# Mutations at the interface of a minibinder and a Fido domain protein

The target was a Fido domain-containing protein from the Parcubacteria group.

Target sequence: METRFVTIEEALALHATVLQLTKGTLGVRDMNILLGCLERPKTILGGQEMFPTLFLKAAALTETIARNHPFTDGNKRGAHLIGRELLVLNGYELEPEIDEIEKFMLWIVTQKPPIEEIAAWLEKNSKKI

Starting binder sequence: SKRERRFKRRLAYKKLYYEIAKAFAEEARKRGNKELEEIYTARAARDARQIERITRILEEIES

Backbone model:
């Protein structure tokens, strides 16, 4: 029942792979920001997990990468795919249509919805493997 | 057509996911992490089957 989190090495490898496959510019703009993003889903406040469900953890991870821009390029693509990787490592497949992915990421960045709405979208679009 | 364009986009995405899964399985193998290698290999196999399915659908549309 313990969550398998995305490591810094996995996040870097995923981002690099995606940028190479989509002809983007490689690089980490700020390593401290990236490390903070990867720790966000693990936040404990007052002895309680701030993000107690898998989908809340994935929402937190996706949101923080998309909005804090740890990479030189591909922060929205990286945020989506790194957040998806957390779900896959914990037994869920996230496969919305491409147009819905683009709308979702833009919605996160421009309208800044509550984390619960982000998590609900992820859960609705995920299937147990 | 709309249907054809939708499946072409899905195919492109499945190919991307397939390549990511393959790359991660290889990296896990190099590091000796058998558990992760098996996870990523299984995902690559599922992606490959979905690619094959979508390809057949597109072939039928182009008949």
């Amino acid at each position: 029942m313990e969550t398998r989190f995305v490591t810094i090495e996995e996040a870097l490898a995923l981002h690099a792979t995606v940028l190479q496959l989509t002809k983007g510019t490689l690089g980490v703009r700020d390593m401290n920001i990236l490390l903070g993003c990867l720790e966000r889903p693990k936040t404990i406040l007052g002895g309680q997990e701030m993000f107690p469900t898998l989908f809340l953890k994935a929402a937190a991870l996706t949101e923080t990468i998309a909005r804090n821009h740890p990479f030189t390029d591909g922060n929205k693509r990286g945020a989506h795919l790194i957040g998806r990787e957390l779900l896959v490592l914990n037994g869920y497949e996230l496969e919305p249509e491409i147009d819905e992915i683009e709308k979702f990421m833009l919605w996160i960045v421009t309208q800044k919805p509550p984390i619960e709405e982000i998590a609900a979208w992820l859960e609705k679009n995920s299937k147990k493997i | 057509s709309k249907r054809e364009r939708r499946f072409k986009r899905r195919l492109a995405y499945k190919k991307l996911y397939y390549e990511i899964a393959k790359a991660f399985a290889e990296e896990a193998r190099k590091r000796g992490n058998k558990e992760l290698e098996e996870i990523y290999t299984a995902r690559a196999a599922r992606d490959a089957r979905q690619i094959e399915r979508i390809t057949r659908i597109l072939e039928e549309i182009e008949s």

All structures and binding outcomes here were predicted, with no experimental measurements behind them.

## Aromatic residues of the two binder helices

Under the first candidate's mutations, Tyr13 to Met and Tyr17 to Val, the predicted interface became weaker. On the binder's first helix, Tyr13 had rested against target Ile98 and Ile101, while Tyr17 had hydrogen-bonded to target His80 and lain along Leu81 and Arg84. The candidate could not be placed reliably on the target, and neither mutation could be singled out. The starting sequence remained the working design.

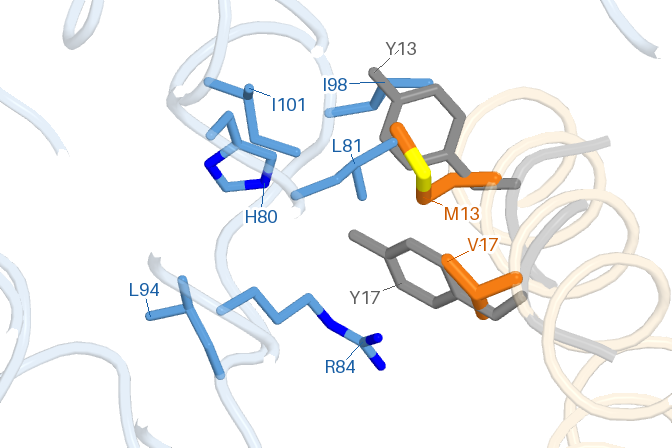
Tyr13 to Met and Tyr17 to Val, with old side chains in gray, new ones in orange and target residues, including His80, Arg84, Ile98 and Ile101, in blue. Dashes in these pictures mark polar contacts in a single prediction; the text counts only contacts that most of the models share.

For Tyr17 to Gln alone, the prediction was essentially unchanged binding. Glutamine still met target Arg84 but gave up His80 and Leu81, suggesting that neither the ring nor its hydrogen bond was essential. The working design kept Tyr17.

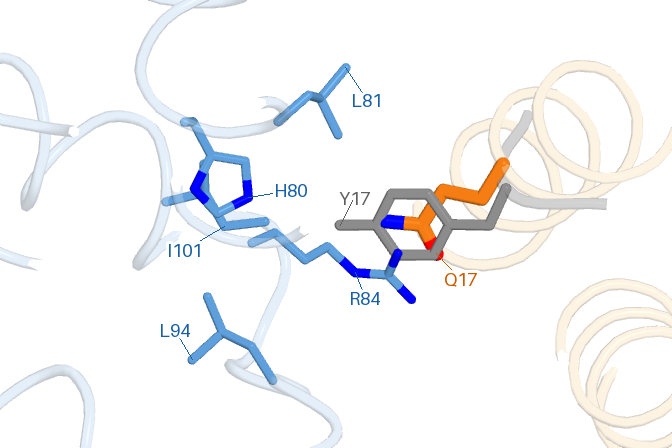
Tyr17 to Gln beside target His80, Leu81 and Arg84.

The Tyr40 to His mutation, on the second helix, helped predicted binding and was carried forward. Tyrosine had hydrogen-bonded to target Glu85 and leaned on Leu89, whereas the smaller histidine only grazed them. Binder Tyr17 also lost its hydrogen bond, so the contacts did not explain the gain.

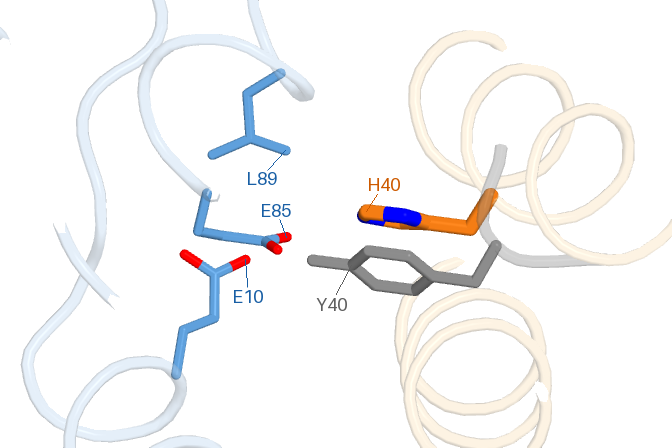
Tyr40 to His beside target Glu10, Glu85 and Leu89.

With Phe24 to Val, the modelled grip on the target was about as tight as before. From the first helix, the ring had spanned target Glu10, Ala13, Leu14 and Glu85, while valine only brushed Leu14. New contacts elsewhere, including binder Tyr13 with target Ile101, may have compensated. Phe24 was retained.

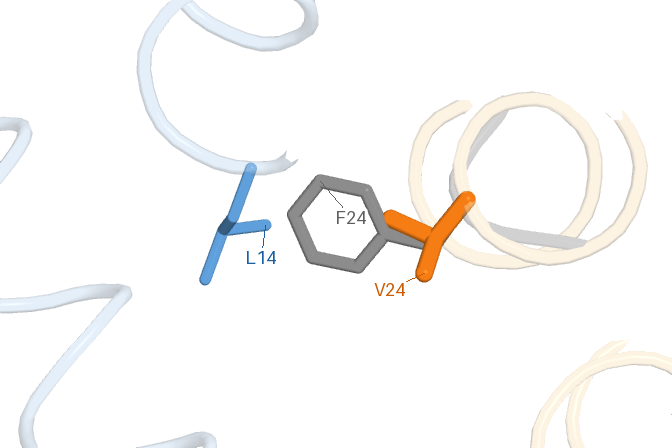
Phe24 to Val near target Leu14, with the old binder superimposed on the new pose.

## Residues facing the target's acidic stretch

It appeared that Tyr13 to Phe with Arg46 to Glu left predicted affinity lower, and both were dropped. Tyr13 had contacted target Leu21 and Ile98, and Arg46, on the second helix, had formed a salt bridge with target Glu93 and touched Ile129. No dependable model of the complex emerged. Placing an acid near Glu93 could have been costly, but so could removing the tyrosine hydroxyl.

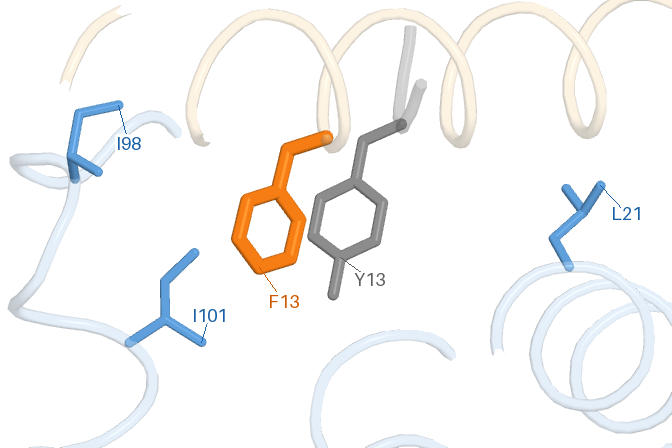
Tyr13 to Phe beside target Leu21, Ile98 and Ile101.

Carrying Arg10 to Leu and Lys14 to Gln, the binder was expected to bind less readily. Both first-helix residues had formed salt bridges, Arg10 with target Glu95 and Glu97, and Lys14 with target Glu93 and Glu95. Leucine reached target Ile98, but glutamine found no lasting partner. The added packing probably did not repay the lost charge pairing, and the pair was discarded.

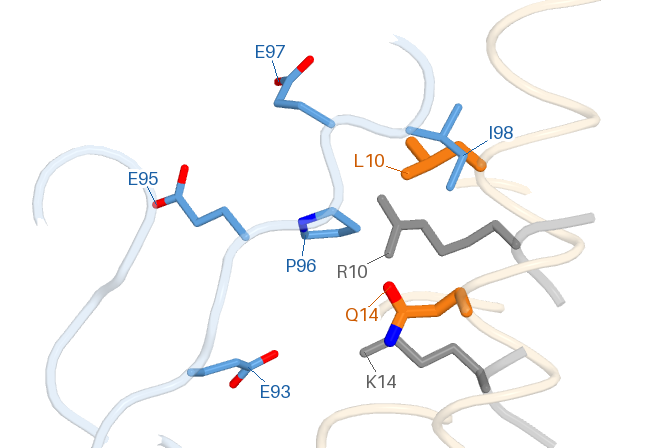
Arg10 to Leu and Lys14 to Gln beside target Glu93, Glu95, Glu97 and Ile98.

Under Lys14 to Phe alone, the computed interface weakened. The ring made no stable contact in place of the salt bridges to target Glu93 and Glu95, which suggested that this acidic patch preferred a positive side chain. Lys14 stayed.

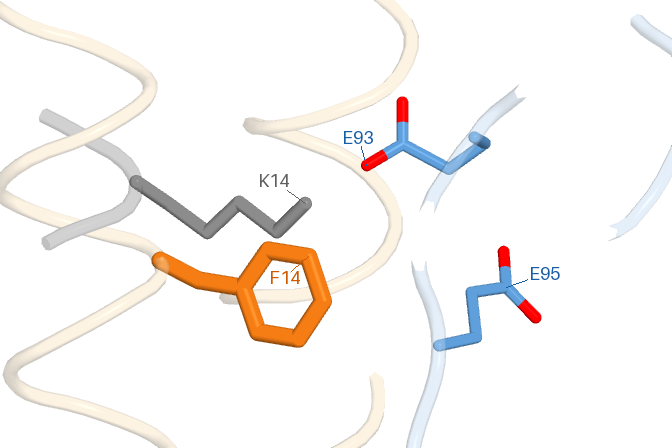
Lys14 to Phe beside target Glu93 and Glu95.

## Residues along the target's helices

For Ala23 to Phe with Arg43 to Val, the prediction was better binding, and both entered the working design. On the first helix, Phe23 reached target Ala13, where alanine had made no regular contact. On the second, Arg43 had paired with target Glu85 and touched Val88, but sat near the positive Arg84; valine instead lay against target Glu93. Added packing, relief of repulsion or both could have contributed.

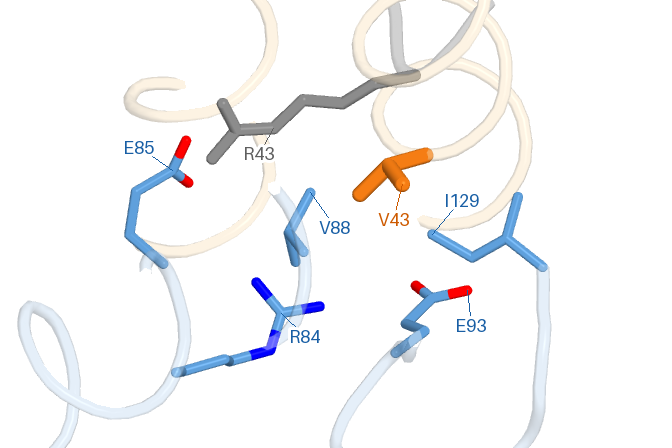
Arg43 to Val among target Arg84, Glu85, Val88, Glu93 and Ile129.

Arg9 to Ser together with Lys15 to His hurt predicted binding and was not kept. Arg9, on the first helix, had lain against target Ile98, which the short serine scarcely reached. Position 15 had no consistent target contact in either form, making the shortening at position 9 the likelier, though unproven, cause.

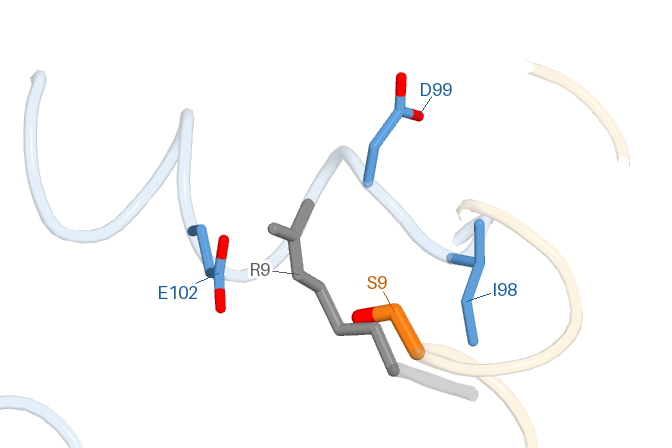
Arg9 to Ser beside target Ile98, Asp99 and Glu102.

With Phe24 to Lys, the predicted grip was far looser than before. The ring had covered target Glu10, Leu14 and Glu85, and the lysine candidate had no reliable binding geometry. Since valine had been tolerated earlier, the trouble was probably a charge beside the nonpolar Leu14 more than the loss of the ring. The mutation was rejected.

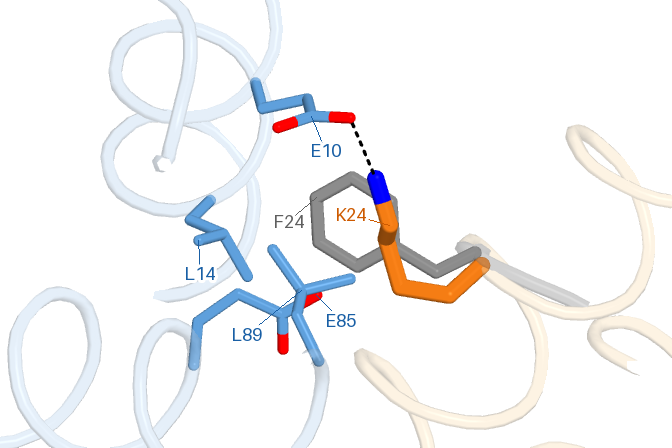
Phe24 to Lys beside target Glu10, Leu14, Glu85 and Leu89.

Tyr13 to Ile with Phe24 to Arg seemed to leave computed affinity lower, and neither was adopted. Ile13 kept target Ile101 but lost Ile98. Arg24 formed salt bridges with target Glu10 and Glu85 but no longer touched Leu14. The new charge pairs apparently did not offset the combined losses, which included the bridge from binder Lys14 to target Glu95.

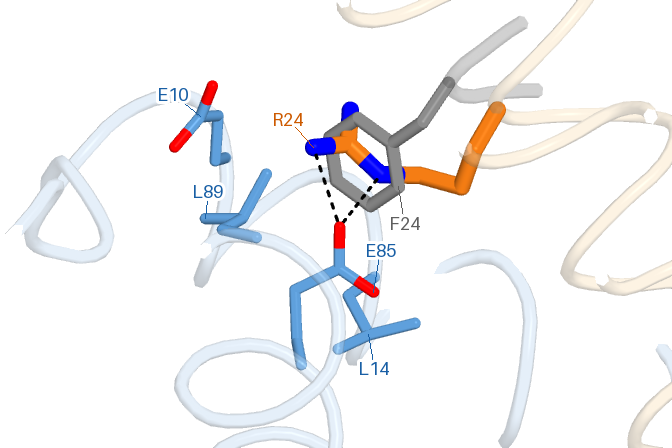
Phe24 to Arg beside target Glu10, Leu14, Glu85 and Leu89.

After Ile20 to Leu, the binder was predicted to bind far less readily. Ile20, on the first helix, had fitted against target Leu14 and Leu81. Leucine kept Leu81 but traded Leu14 for target Thr17 and Val18. The two side chains differ in branching but not size, so shape probably mattered at this nonpolar site. Ile20 was retained.

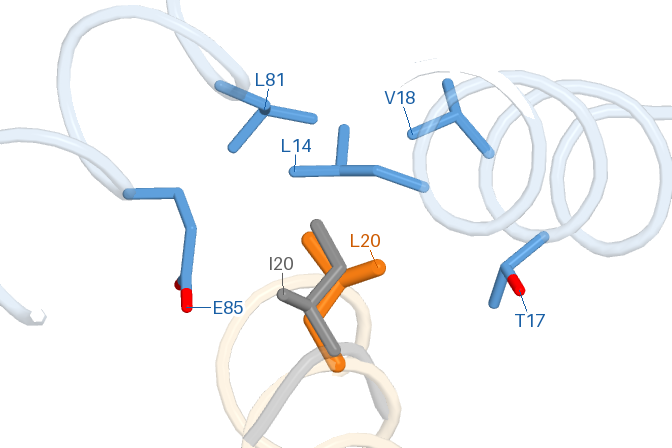
Ile20 to Leu among target Leu14, Thr17, Val18 and Leu81.

## The region around target Arg4, Glu10 and Leu89

Under Phe24 to Lys and Leu36 to Arg, the modelled interface became much weaker, and both were set aside. Lys24 replaced the ring's packing with a salt bridge to target Glu85. Arg36, on the second helix, preserved leucine's contact with target Leu89, paired with Glu10 and hydrogen-bonded to the Phe5 backbone, but approached the target's positive Arg4. Lys24 had been very damaging alone, so the effect of Arg36 remained unclear.

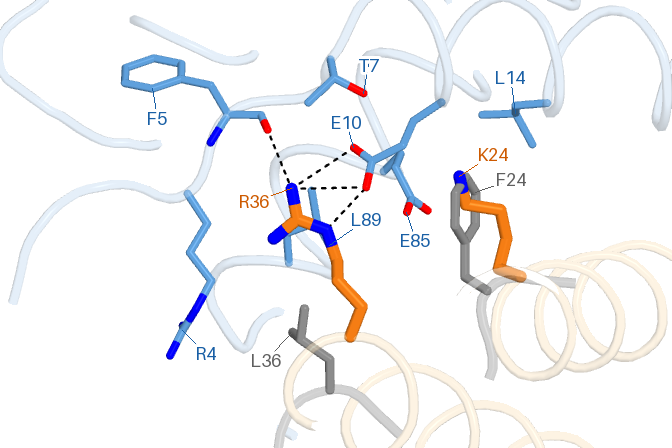
Phe24 to Lys and Leu36 to Arg among target Arg4, Phe5, Glu10, Glu85 and Leu89.

For Leu36 to Glu, the prediction was much better binding, and it joined the working design. Glutamate maintained the contact with target Leu89 and added a salt bridge to target Arg4. That pairing seemed to outweigh two like-charge approaches, binder Glu36 to target Glu10 and binder Arg31 to target Arg4.

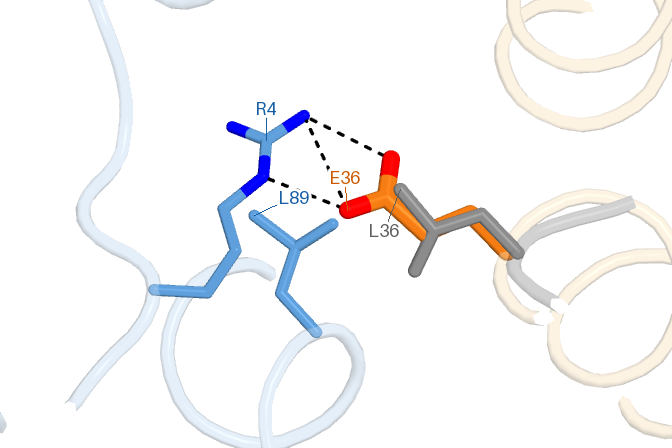
Leu36 to Glu beside target Arg4 and Leu89.

Lys14 to Met combined with Phe24 to Asn hurt predicted binding severely and was discarded. The uncharged methionine lost the bridge to target Glu95. Asparagine hydrogen-bonded to target Glu85 but left Glu10 and Leu14, and binder Ile39 and His40 lost touch with target Val88. Both mutations resembled earlier unfavorable ones, although their shares could not be separated.

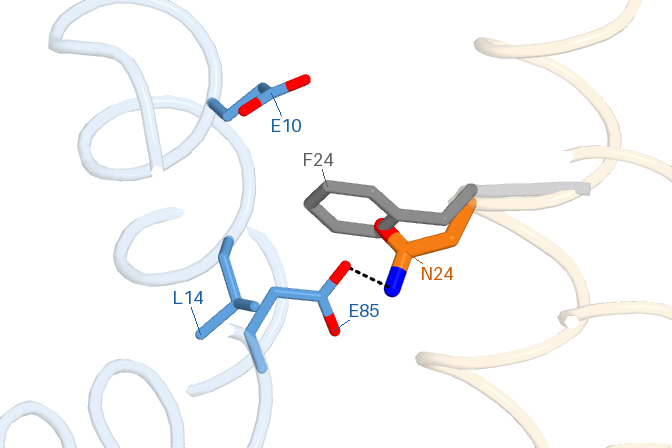
Phe24 to Asn beside target Glu10, Leu14 and Glu85.

With Glu36 to Val, the computed grip was much looser, so Glu36 stayed. Valine still met target Leu89 but could not pair with Arg4, and binder Lys14 lost its bridge to target Glu95. Both leucine and valine had now fared far worse than glutamate, pointing to negative charge as the useful feature here.

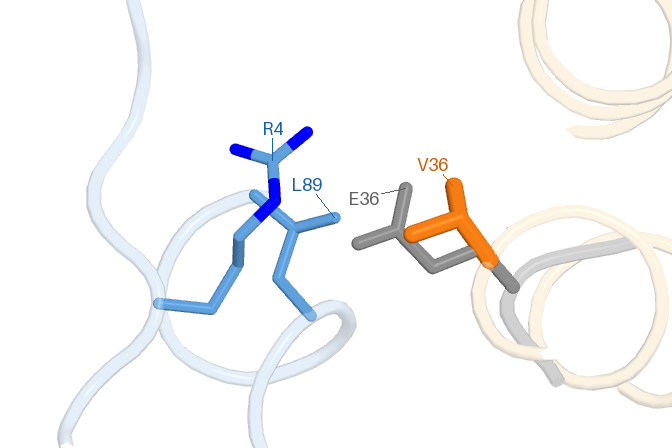
Glu36 to Val beside target Arg4 and Leu89.

## Residues near the target's strand and loops

Ala42 to Lys appeared to leave predicted affinity about where it was. On the second helix, alanine had made no persistent target contact, and the longer lysine only skimmed target Ile129. Binder Arg46 lost a bridge to target Glu95 without evident cost. The mutation was not carried forward.

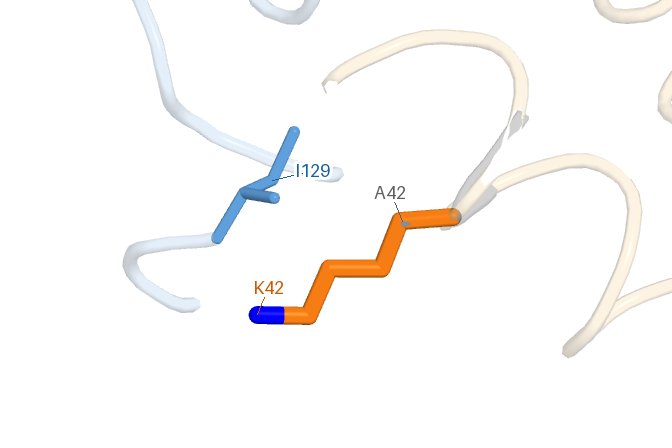
Ala42 to Lys near target Ile129.

Bearing Arg6 to Tyr, the binder was expected to bind much as before. Near the start of the first helix, a salt bridge to target Asp99 gave way to a hydrogen bond with target Glu97 and packing against Ile98 and Asp99. The exchange was apparently even, and the working design kept Arg6.

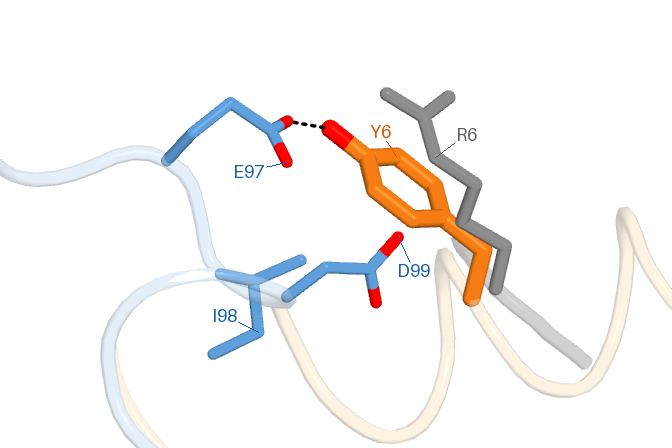
Arg6 to Tyr beside target Glu97, Ile98 and Asp99.

Under Arg10 to Glu and Asp47 to Pro, the predicted interface became stronger, and both were kept. Binder Arg10 by then had no salt bridge, and glutamate preserved its contact with target Ile98. Asp47, on the second helix, had sat near target Glu93 and Glu95, whereas the neutral proline only grazed Glu93. Binder Val43 also gained contacts with target Val88 and Ile129. Reduced repulsion may have helped despite proline's tendency to disturb helices, but neither mutation was tried alone.

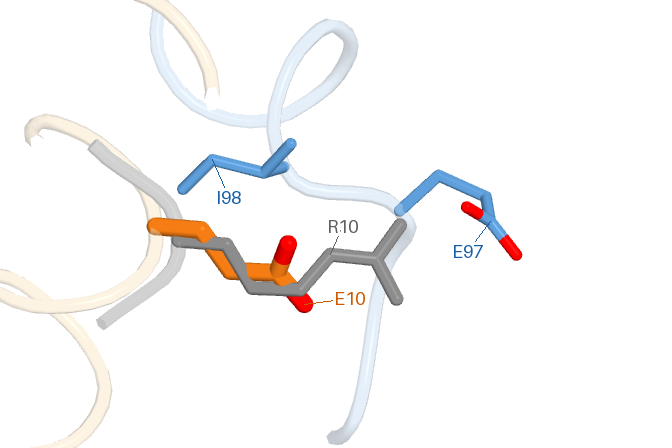
Arg10 to Glu beside target Glu97 and Ile98.

## The interface as a whole

This candidate was the best overall and was predicted to bind far better than the starting binder, with a confidently modelled interface. It carried Arg10 to Glu, Ala23 to Phe, Leu36 to Glu, Tyr40 to His, Arg43 to Val and Asp47 to Pro.

Final binder sequence: SKRERRFKRELAYKKLYYEIAKFFAEEARKRGNKEEEEIHTAVAARPARQIERITRILEEIES

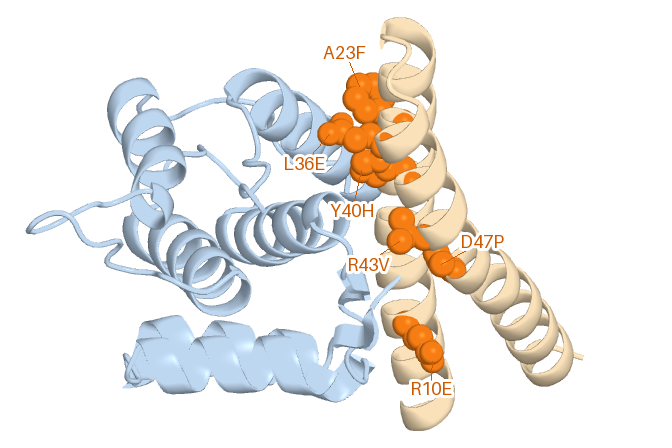
The final complex, with the target in pale blue, the binder in pale orange and side chains that differ from the start as orange spheres.

The predictions favored a nonpolar face on the binder's first helix, with Ile20 against target Leu14 and Leu81, and Phe24 beside it, where valine was also tolerated. Tyr13 covered target Ile98 and Ile101; every candidate replacing it fared worse, though each had a second mutation. Position 17 accepted glutamine. On the second helix, histidine was preferred to tyrosine at position 40, and in the final model it hydrogen-bonded to target Glu85 and touched Val88.

Around this face, the predictions favored complementary charges, most clearly an acid at binder position 36 for target Arg4 and a lysine at position 14 for target Glu95. Phe23 with Val43, and binder Glu10 with Pro47, were favored as pairs, each of which removed a like-charge approach to the target.

The changes to avoid, according to the predictions, were leucine at position 20, loss of charge at 14 or 36, and charged or polar side chains at 24, even those that formed new salt bridges or hydrogen bonds.